A site on this DUF3630 family protein from Gammaproteobacteria poses a mixed chemical problem. Greasy methionines lie among charged helical residues, beside a strand with polar backbone groups, and a binder must compensate for the water it displaces from each polar atom it buries.

The target sequence is: MSYDANFDQTRLDQLAEQYLADNQVEGEVFFLSDSDDNRLDHARWQFEETEHDSLKGSGFKMHLMELLDTLLVYRAEHGKPNASQGVVKVCGRDLAIEWLPRGKFEELRNA

The starting binder, a nanobody, is: QVQLVESGGGLVQAGGSLRLSCAASGSTSNITDMGWYRQAPGKQRELVAAILDGGILYYGDFVKGRFTISRGNAKNTVYLQMNSLSVEDTAVYYCAAFVEEDWIFHDPYWGQGTQVTVSS

Co-folded model of the target and the binder:
């Protein structure tokens, strides 16, 4: 199968439309695969506590975590660089993803 | 640290019912969400049903009242009762659990999946 350059953003847009329409939250979700199977292993949700509470119970967390797992596998299967970690930026009703070089998740853990 | 064991899948005729089970073991005290995803060949994985943090129940739109998620007495087991099954419900069904360490860090755990096949 050929690589679809819009694979990530199309799915993020669908998720945002479904779950963020009436929420005005801001934050970042850092994620990491550190296993040989390219599956999602860790996520760090950088939100104010009240922002996190507004997303609780909506299903957004479970949907985004599953999507990140899917995006990690897709990117690795197509041999793209920076395929083991990234960040999803949540800004109001928009989601954007940035793939990060190895080691970035660990830098962020070291305050 | 968390192991998930699924059971209850199989072959069923359209209109029939199945009950899936998922038992979690290990370090289960911090599980905040448990639920079921499914994936049919050539399709995206989709969230079917979940018991979310605070006991809130979630169902995907395609469920349309046909499935019920519930928790066992020990809280480490979730069930998915699936009624009025159709061929479109044929998929591998995956249990998932999310462990939260303080509200910041989330670790997912995925089951191996159980096949549900609905024959016409």
């Amino acid at each position: 199968m050929s690589y679809d350059a819009n694979f990530d953003q199309t799915r993020l847009d669908q998720l945002a439309e479904q779950y963020l329409a009436d929420n005005q939250v801001e934050g970042e979700v850092f994620f990491l695969s550190d296993s040989d199977d390219n599956r999602l292993d860790h996520a760090r949700w950088q939100f104010e506590e009240t922002e996190h509470d507004s997303l609780k119970g909506s299903g957004f967390k479970m949907h985004l975590m599953e999507l990140l797992d899917t995006l990690l596998v897709y990117r690795a299967e197509h041999g793209k660089p920076n395929a083991s970690q990234g960040v999803v930026k949540v800004c109001g009703r928009d989601l954007a993803i940035e793939w990060l070089p190895r080691g970035k998740f660990e830098e962020l853990r070291n305050a | 640290q968390v192991q998930l064991v699924e059971s209850g899948g199989g072959l069923v005729q359209a209109g029939g019912s199945l009950r899936l089970s998922c038992a979690a073991s290990g370090s289960t005290s911090n599980i905040t969400d448990m639920g079921w995803y499914r994936q049919a060949p050539g399709k995206q994985r989709e969230l079917v049903a979940a018991i979310l943090d605070g006991g809130i129940l979630y169902y995907g739109d395609f469920v349309k009242g046909r499935f019920t998620i519930s928790r066992g007495n020990a809280k480490n087991t979730v069930y998915l009762q699936m009624n009025s099954l159709s061929v479109e419900d044929t998929a591998v069904y995956y249990c998932a659990a999310f462990v939260e360490e303080d509200w910041i860090f989330h670790d997912p755990y995925w089951g191996q999946g159980t096949q549900v096949t609905v024959s016409s």

All structures and binding effects here are a prediction model's presumably reasonable guesses, not measurements. Residues are numbered sequentially along each chain, without an antibody numbering scheme. Mutations are always in the binder, and each trial is compared with the parent, the best design so far.

## Trial 1

Is T32V/I104T positive, negative or null for affinity? Negative, the prediction says. In CDR3, T104 keeps the backbone hydrogen bond to target W45 but loses isoleucine's contact with target R44. V32 in CDR1 makes no lasting contact, and binder R45 loses its salt bridge to target E66. These losses may outweigh the contacts gained elsewhere.

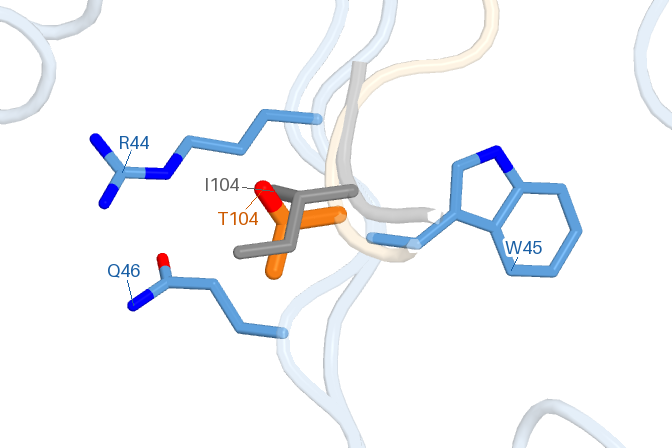
I104T is shown with the old side chain gray, the new one orange, and target R44, W45 and Q46 blue. Each close-up shows one of several predicted models, with close polar atoms joined by dashes; some don't hold up in repeat predictions, and the text doesn't count them.

## Trial 2

Tighter or looser binding after G35N/L52F/F105N? Much looser, as modelled, with no reliable placement of the binder. In the parent, G35 and L52 lie by target M62, while F105 rests against target R44 and R109. Crowding the methionine or removing the CDR3 ring could be responsible.

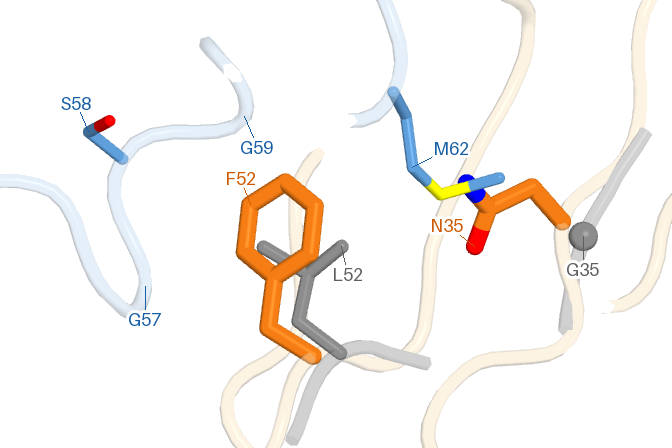
L52F and G35N are overlaid on the parent's pose, by target G57, S58, G59 and M62.

## Trial 3

Does G35M/I56L bind less or more avidly than the parent? Far less avidly, by prediction. I56L merely reshapes a CDR2 side chain touching target G57, whereas G35M adds bulk where CDR1 grazes target M62. Crowding is plausible, but there is no dependable pose to confirm it.

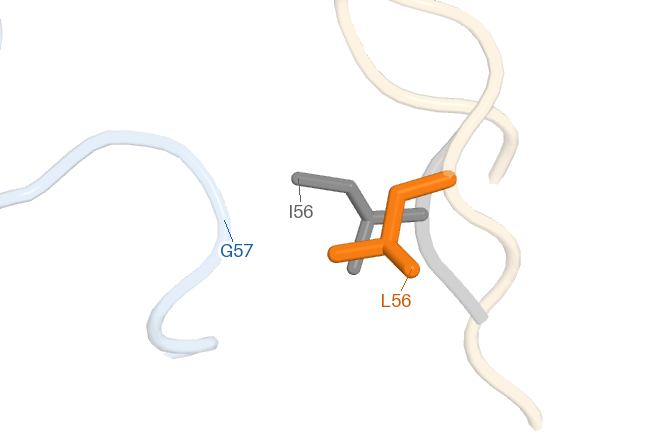
I56L is shown beside target G57.

## Trial 4

Could L52A/I56A/F105I weaken the interaction? Yes, it is predicted to weaken it greatly. In CDR2, A52 loses leucine's contacts with target G57 and M62, although A56 still reaches that glycine. I105 keeps target R44 but loses R109. Trimming three hydrophobic side chains probably leaves too little surface buried.

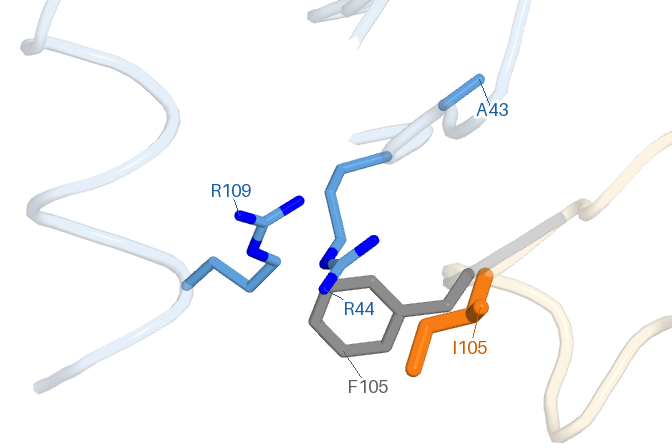
F105I is shown with target A43, R44 and R109.

## Trial 5

Is Y58F/I104V positive, negative or null for affinity? Strongly negative, as computed. Without its hydroxyl, CDR2 residue 58 loses hydrogen bonds to target Y19 and H63 and lies against target S58 and G59 instead. The shorter V104 keeps its backbone bond but loses contact with target R44. Either change could contribute.

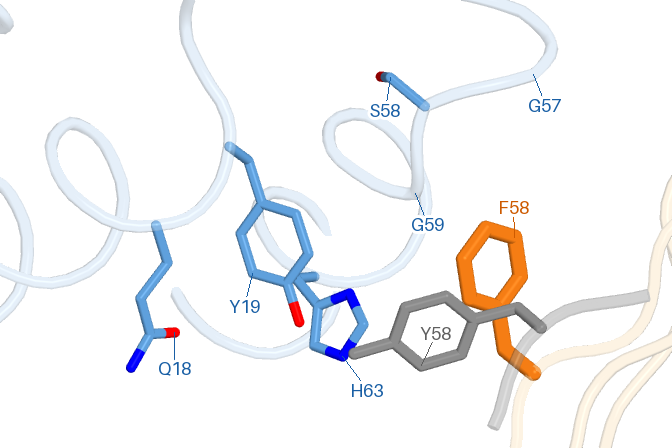
Y58F is shown among target Y19, S58, G59 and H63.

## Trial 6

Tighter or looser binding after S29G/I104T/F105I? Much tighter, by prediction, and this variant becomes the parent. The pose shifts: T104 pairs its backbone with target F47 instead of W45 and also bonds to target H52, while binder H106 takes over the pairing with W45. I105 stays against target R44, and G29 in CDR1 makes no stable contact.

The new alignment of CDR3 along the target strand may explain the gain. I104T and F105I each appeared in a losing variant, so the benefit seems to depend on the combination.

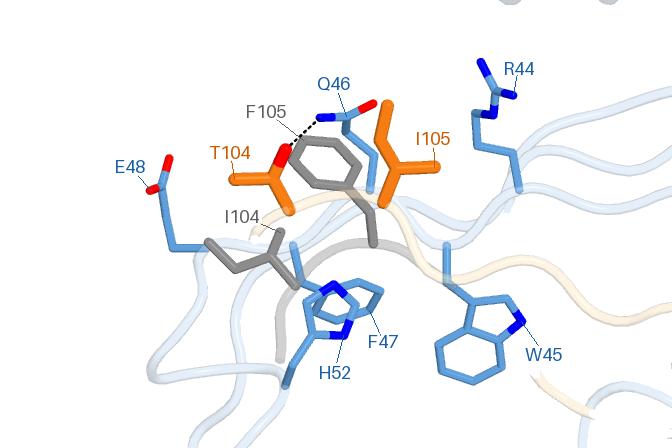
I104T and F105I are shown by target R44, W45, F47 and H52, with the old binder overlaid on the new pose.

## Trial 7

Does Y58F/F98Y/P108G bind less or more avidly than the parent? Less avidly, in the model. In CDR3, Y98 adds hydrogen bonds to target W45 and K61, and G108 pairs with the backbone of target A43. However, proline's contact with target M65 disappears, along with residue 58's bond to target H63 and binder D33's salt bridge to K61. The new bonds may not repay those losses and glycine's added flexibility.

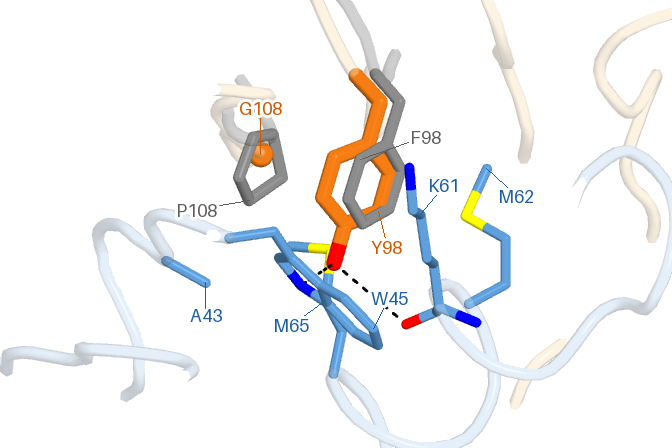
F98Y and P108G are shown with target A43, W45, K61, M62 and M65.

## Trial 8

Could D53Y/H106K weaken the interaction? Yes, a large loss is predicted. Y53 in CDR2 loses the backbone bond to target G57. K106 gives up histidine's bonds to target W45 and H52 and only brushes A43. Binder T104 loses its backbone bonds too, suggesting that CDR3's pairing with the strand comes undone.

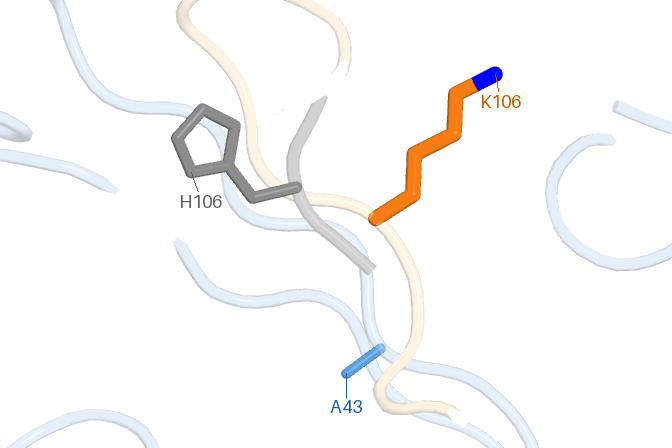
H106K is shown near target A43, with the old binder overlaid on the new pose.

## Trial 9

Is D33K/W103P/D107N positive, negative or null for affinity? Strongly negative, by prediction, and no trustworthy pose emerges. The parent's D33 and D107 form salt bridges with target K61 and R44, respectively, and its W103 touches target E49. Both acids are removed, and a lysine facing K61 may add repulsion.

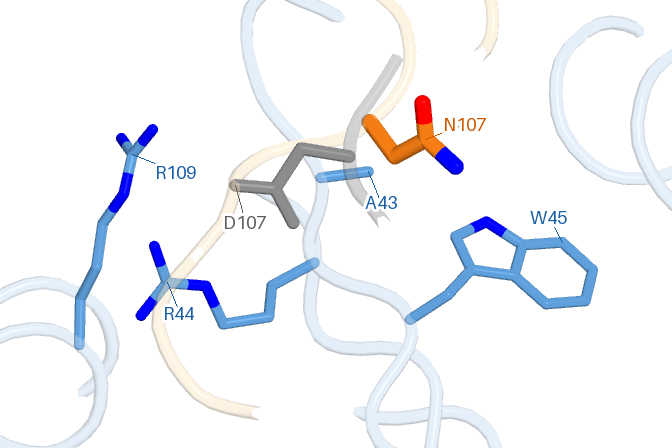
D107N is overlaid on the parent's pose, near target A43, R44, W45 and R109.

## Trial 10

Tighter or looser binding after H106Q/P108F? Tighter, as modelled, and both CDR3 mutations are carried forward. Q106 preserves the backbone pairing with target W45 and trades a hydrogen bond to target H52 for one to K61. F108 lies against target L40 and M65, while its backbone bonds to target H42 and A43. Replacing proline frees a backbone NH and here adds a hydrophobic ring, which plausibly helps, though neither mutation is tested alone.

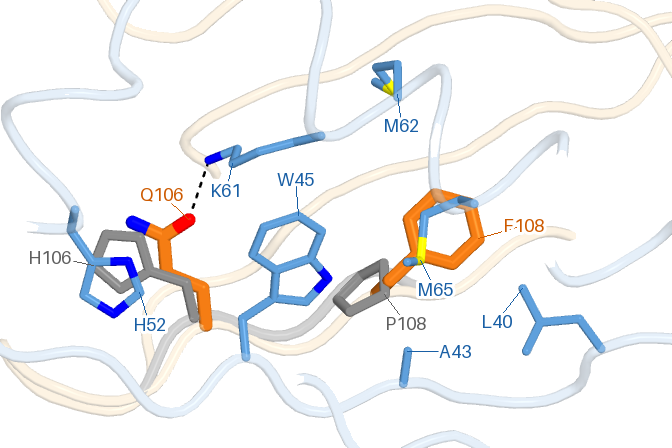
H106Q and P108F are shown with target L40, A43, W45, H52, K61 and M65.

## Trial 11

Does G35K/I105H bind less or more avidly than the parent? Far less avidly, as computed. K35 only skims target M62, and H105 loses contact with target Q46. Binder Y37 also leaves M62, and binder D33 loses its salt bridge. Every replacement tried for G35 accompanies a large loss, suggesting little room there, although other mutations are always present.

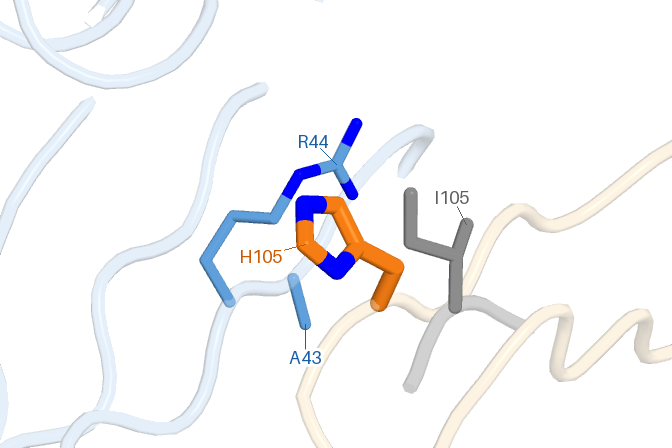
I105H is shown by target A43 and R44, with the old binder overlaid on the new pose.

## Trial 12

Could L52A/Y58H/W103P weaken the interaction? Unlikely; predicted binding stays similar, and the parent is kept. A52 makes only glancing contact, but H58 still hydrogen-bonds to target H63 and also touches target Y19 and G59. P103 in CDR3 still meets target E49, suggesting that tryptophan's large ring is dispensable.

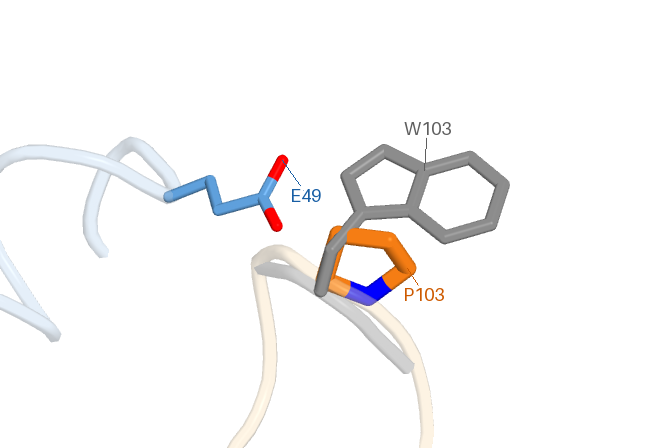
W103P is shown beside target E49.

## Trial 13

Is L57T/Y58H/W103P positive, negative or null for affinity? Null, by prediction, so the parent stays. CDR2 residue 57 has no persistent target contact as leucine or threonine, which may explain why its polarity matters little. H58 and P103 keep their respective target partners, H63 and E49.

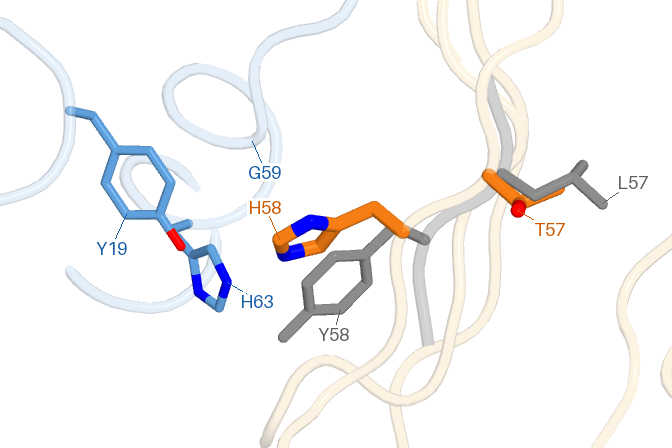
Y58H and L57T are shown with target Y19, G59 and H63.

## Trial 14

Tighter or looser binding after Y58H/F98V/Q106T? Much looser, in the model. The parent's F98 nestles among target W45, K61, M62 and M65, whereas valine scarcely reaches M62. T106 loses glutamine's bonds to target W45 and K61. Since H58 keeps its hydrogen bond and is tolerated elsewhere, the CDR3 pair is the likelier cause.

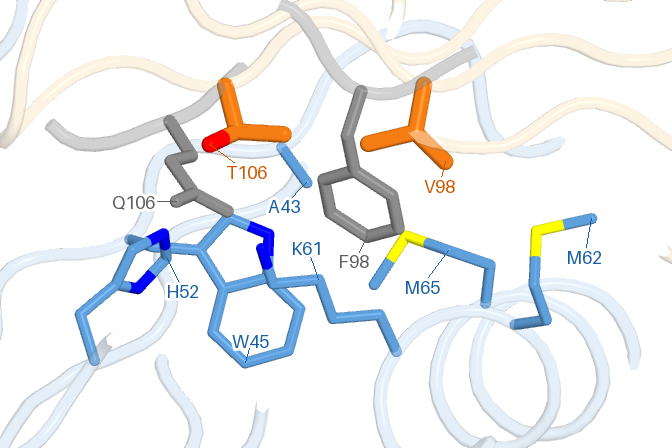
Q106T and F98V are shown among target W45, H52, K61, M62 and M65.

## Trial 15

Does Y58H/W103P bind less or more avidly than the parent? About equally avidly, as predicted, and the parent is retained. Histidine, like tyrosine, offers a polar ring that bonds to target H63, while proline maintains the contact with target E49.

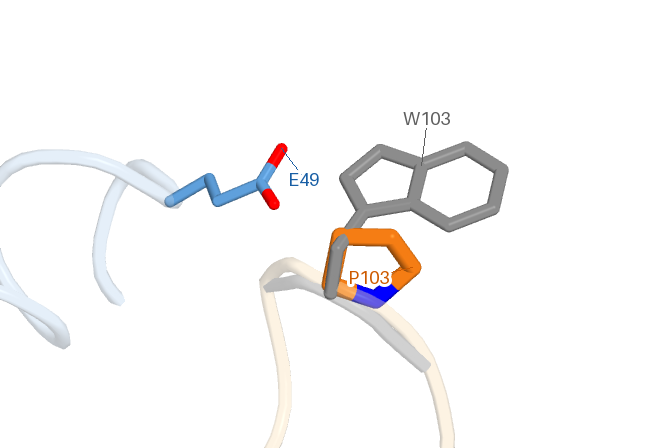
W103P is shown next to target E49.

## Trial 16

Could Y58L/W103T/D107Q weaken the interaction? Unlikely; it is expected to stay similar, and the parent remains. L58 loses the hydrogen bond to target H63, T103 still touches target E49, and Q107 rests against target R44 without a salt bridge. Neither lost bond seems essential, perhaps because water competes for these polar groups.

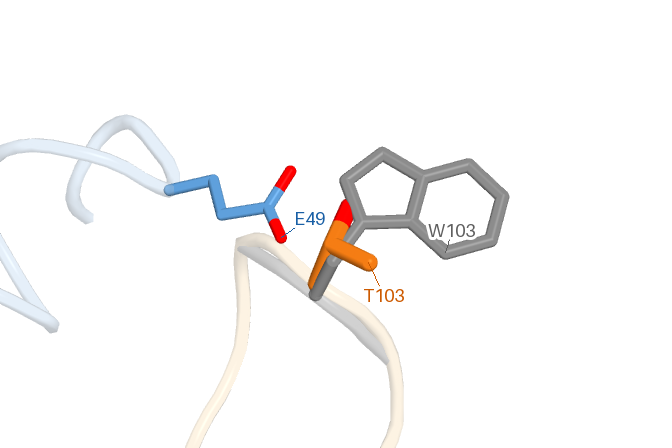
W103T is shown beside target E49.

## Trial 17

Is T104Q/D107Y positive, negative or null for affinity? Null, as computed, so neither mutation is kept. Q104 retains the backbone bonds to target F47 and H52, while its side chain bonds to target E48 instead of Q46. Y107 gives up the salt bridge but lies against target R44 and A111. The preserved backbone pairing may matter more than these side-chain exchanges.

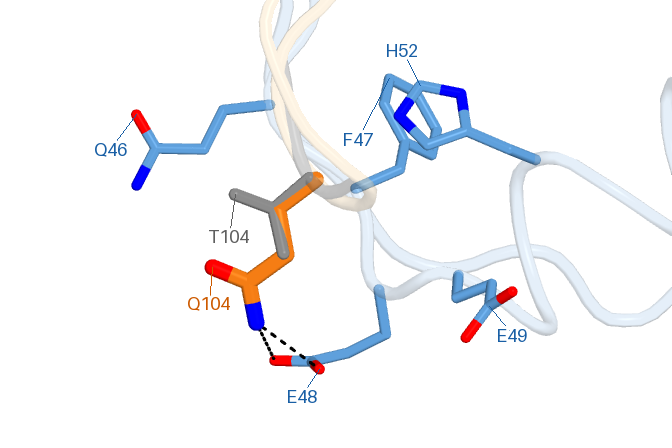
T104Q is shown with target Q46, F47, E48 and H52.

## What this target wants

The best design overall carries S29G/I104T/F105I/H106Q/P108F, from trials 6 and 10. It is predicted to bind far better than the start, with a confidently modelled interface.

Its sequence is: QVQLVESGGGLVQAGGSLRLSCAASGSTGNITDMGWYRQAPGKQRELVAAILDGGILYYGDFVKGRFTISRGNAKNTVYLQMNSLSVEDTAVYYCAAFVEEDWTIQDFYWGQGTQVTVSS

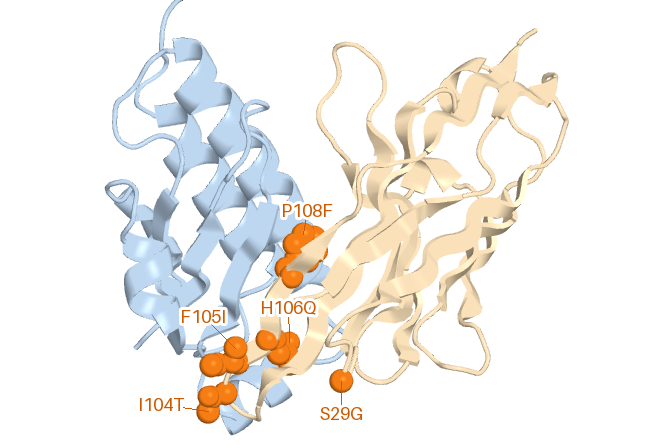
The final complex is shown with the target pale blue, the binder pale orange, and side chains that differ from the start as orange spheres.

The predictions favor a CDR3 whose backbone runs along the target strand, pairing binder residues 104, 106 and 108 with target F47, W45 and A43. The favored side chains are threonine or glutamine at 104, isoleucine at 105, and a glutamine at 106 that reaches target K61.

They also favor hydrophobic cover for target M62 and M65, supplied by aromatic F98 and F108 and by framework Y37 and L47, with an acid at binder position 33 facing target K61. Binder positions 58, 103 and 107 accept varied side chains, although both variants containing Y58F fare worse.

The changes to avoid appear to be adding bulk at binder G35, reversing the charge at 33, shrinking F98, and placing lysine or threonine at 106. Each is an inference from mutations made in combination.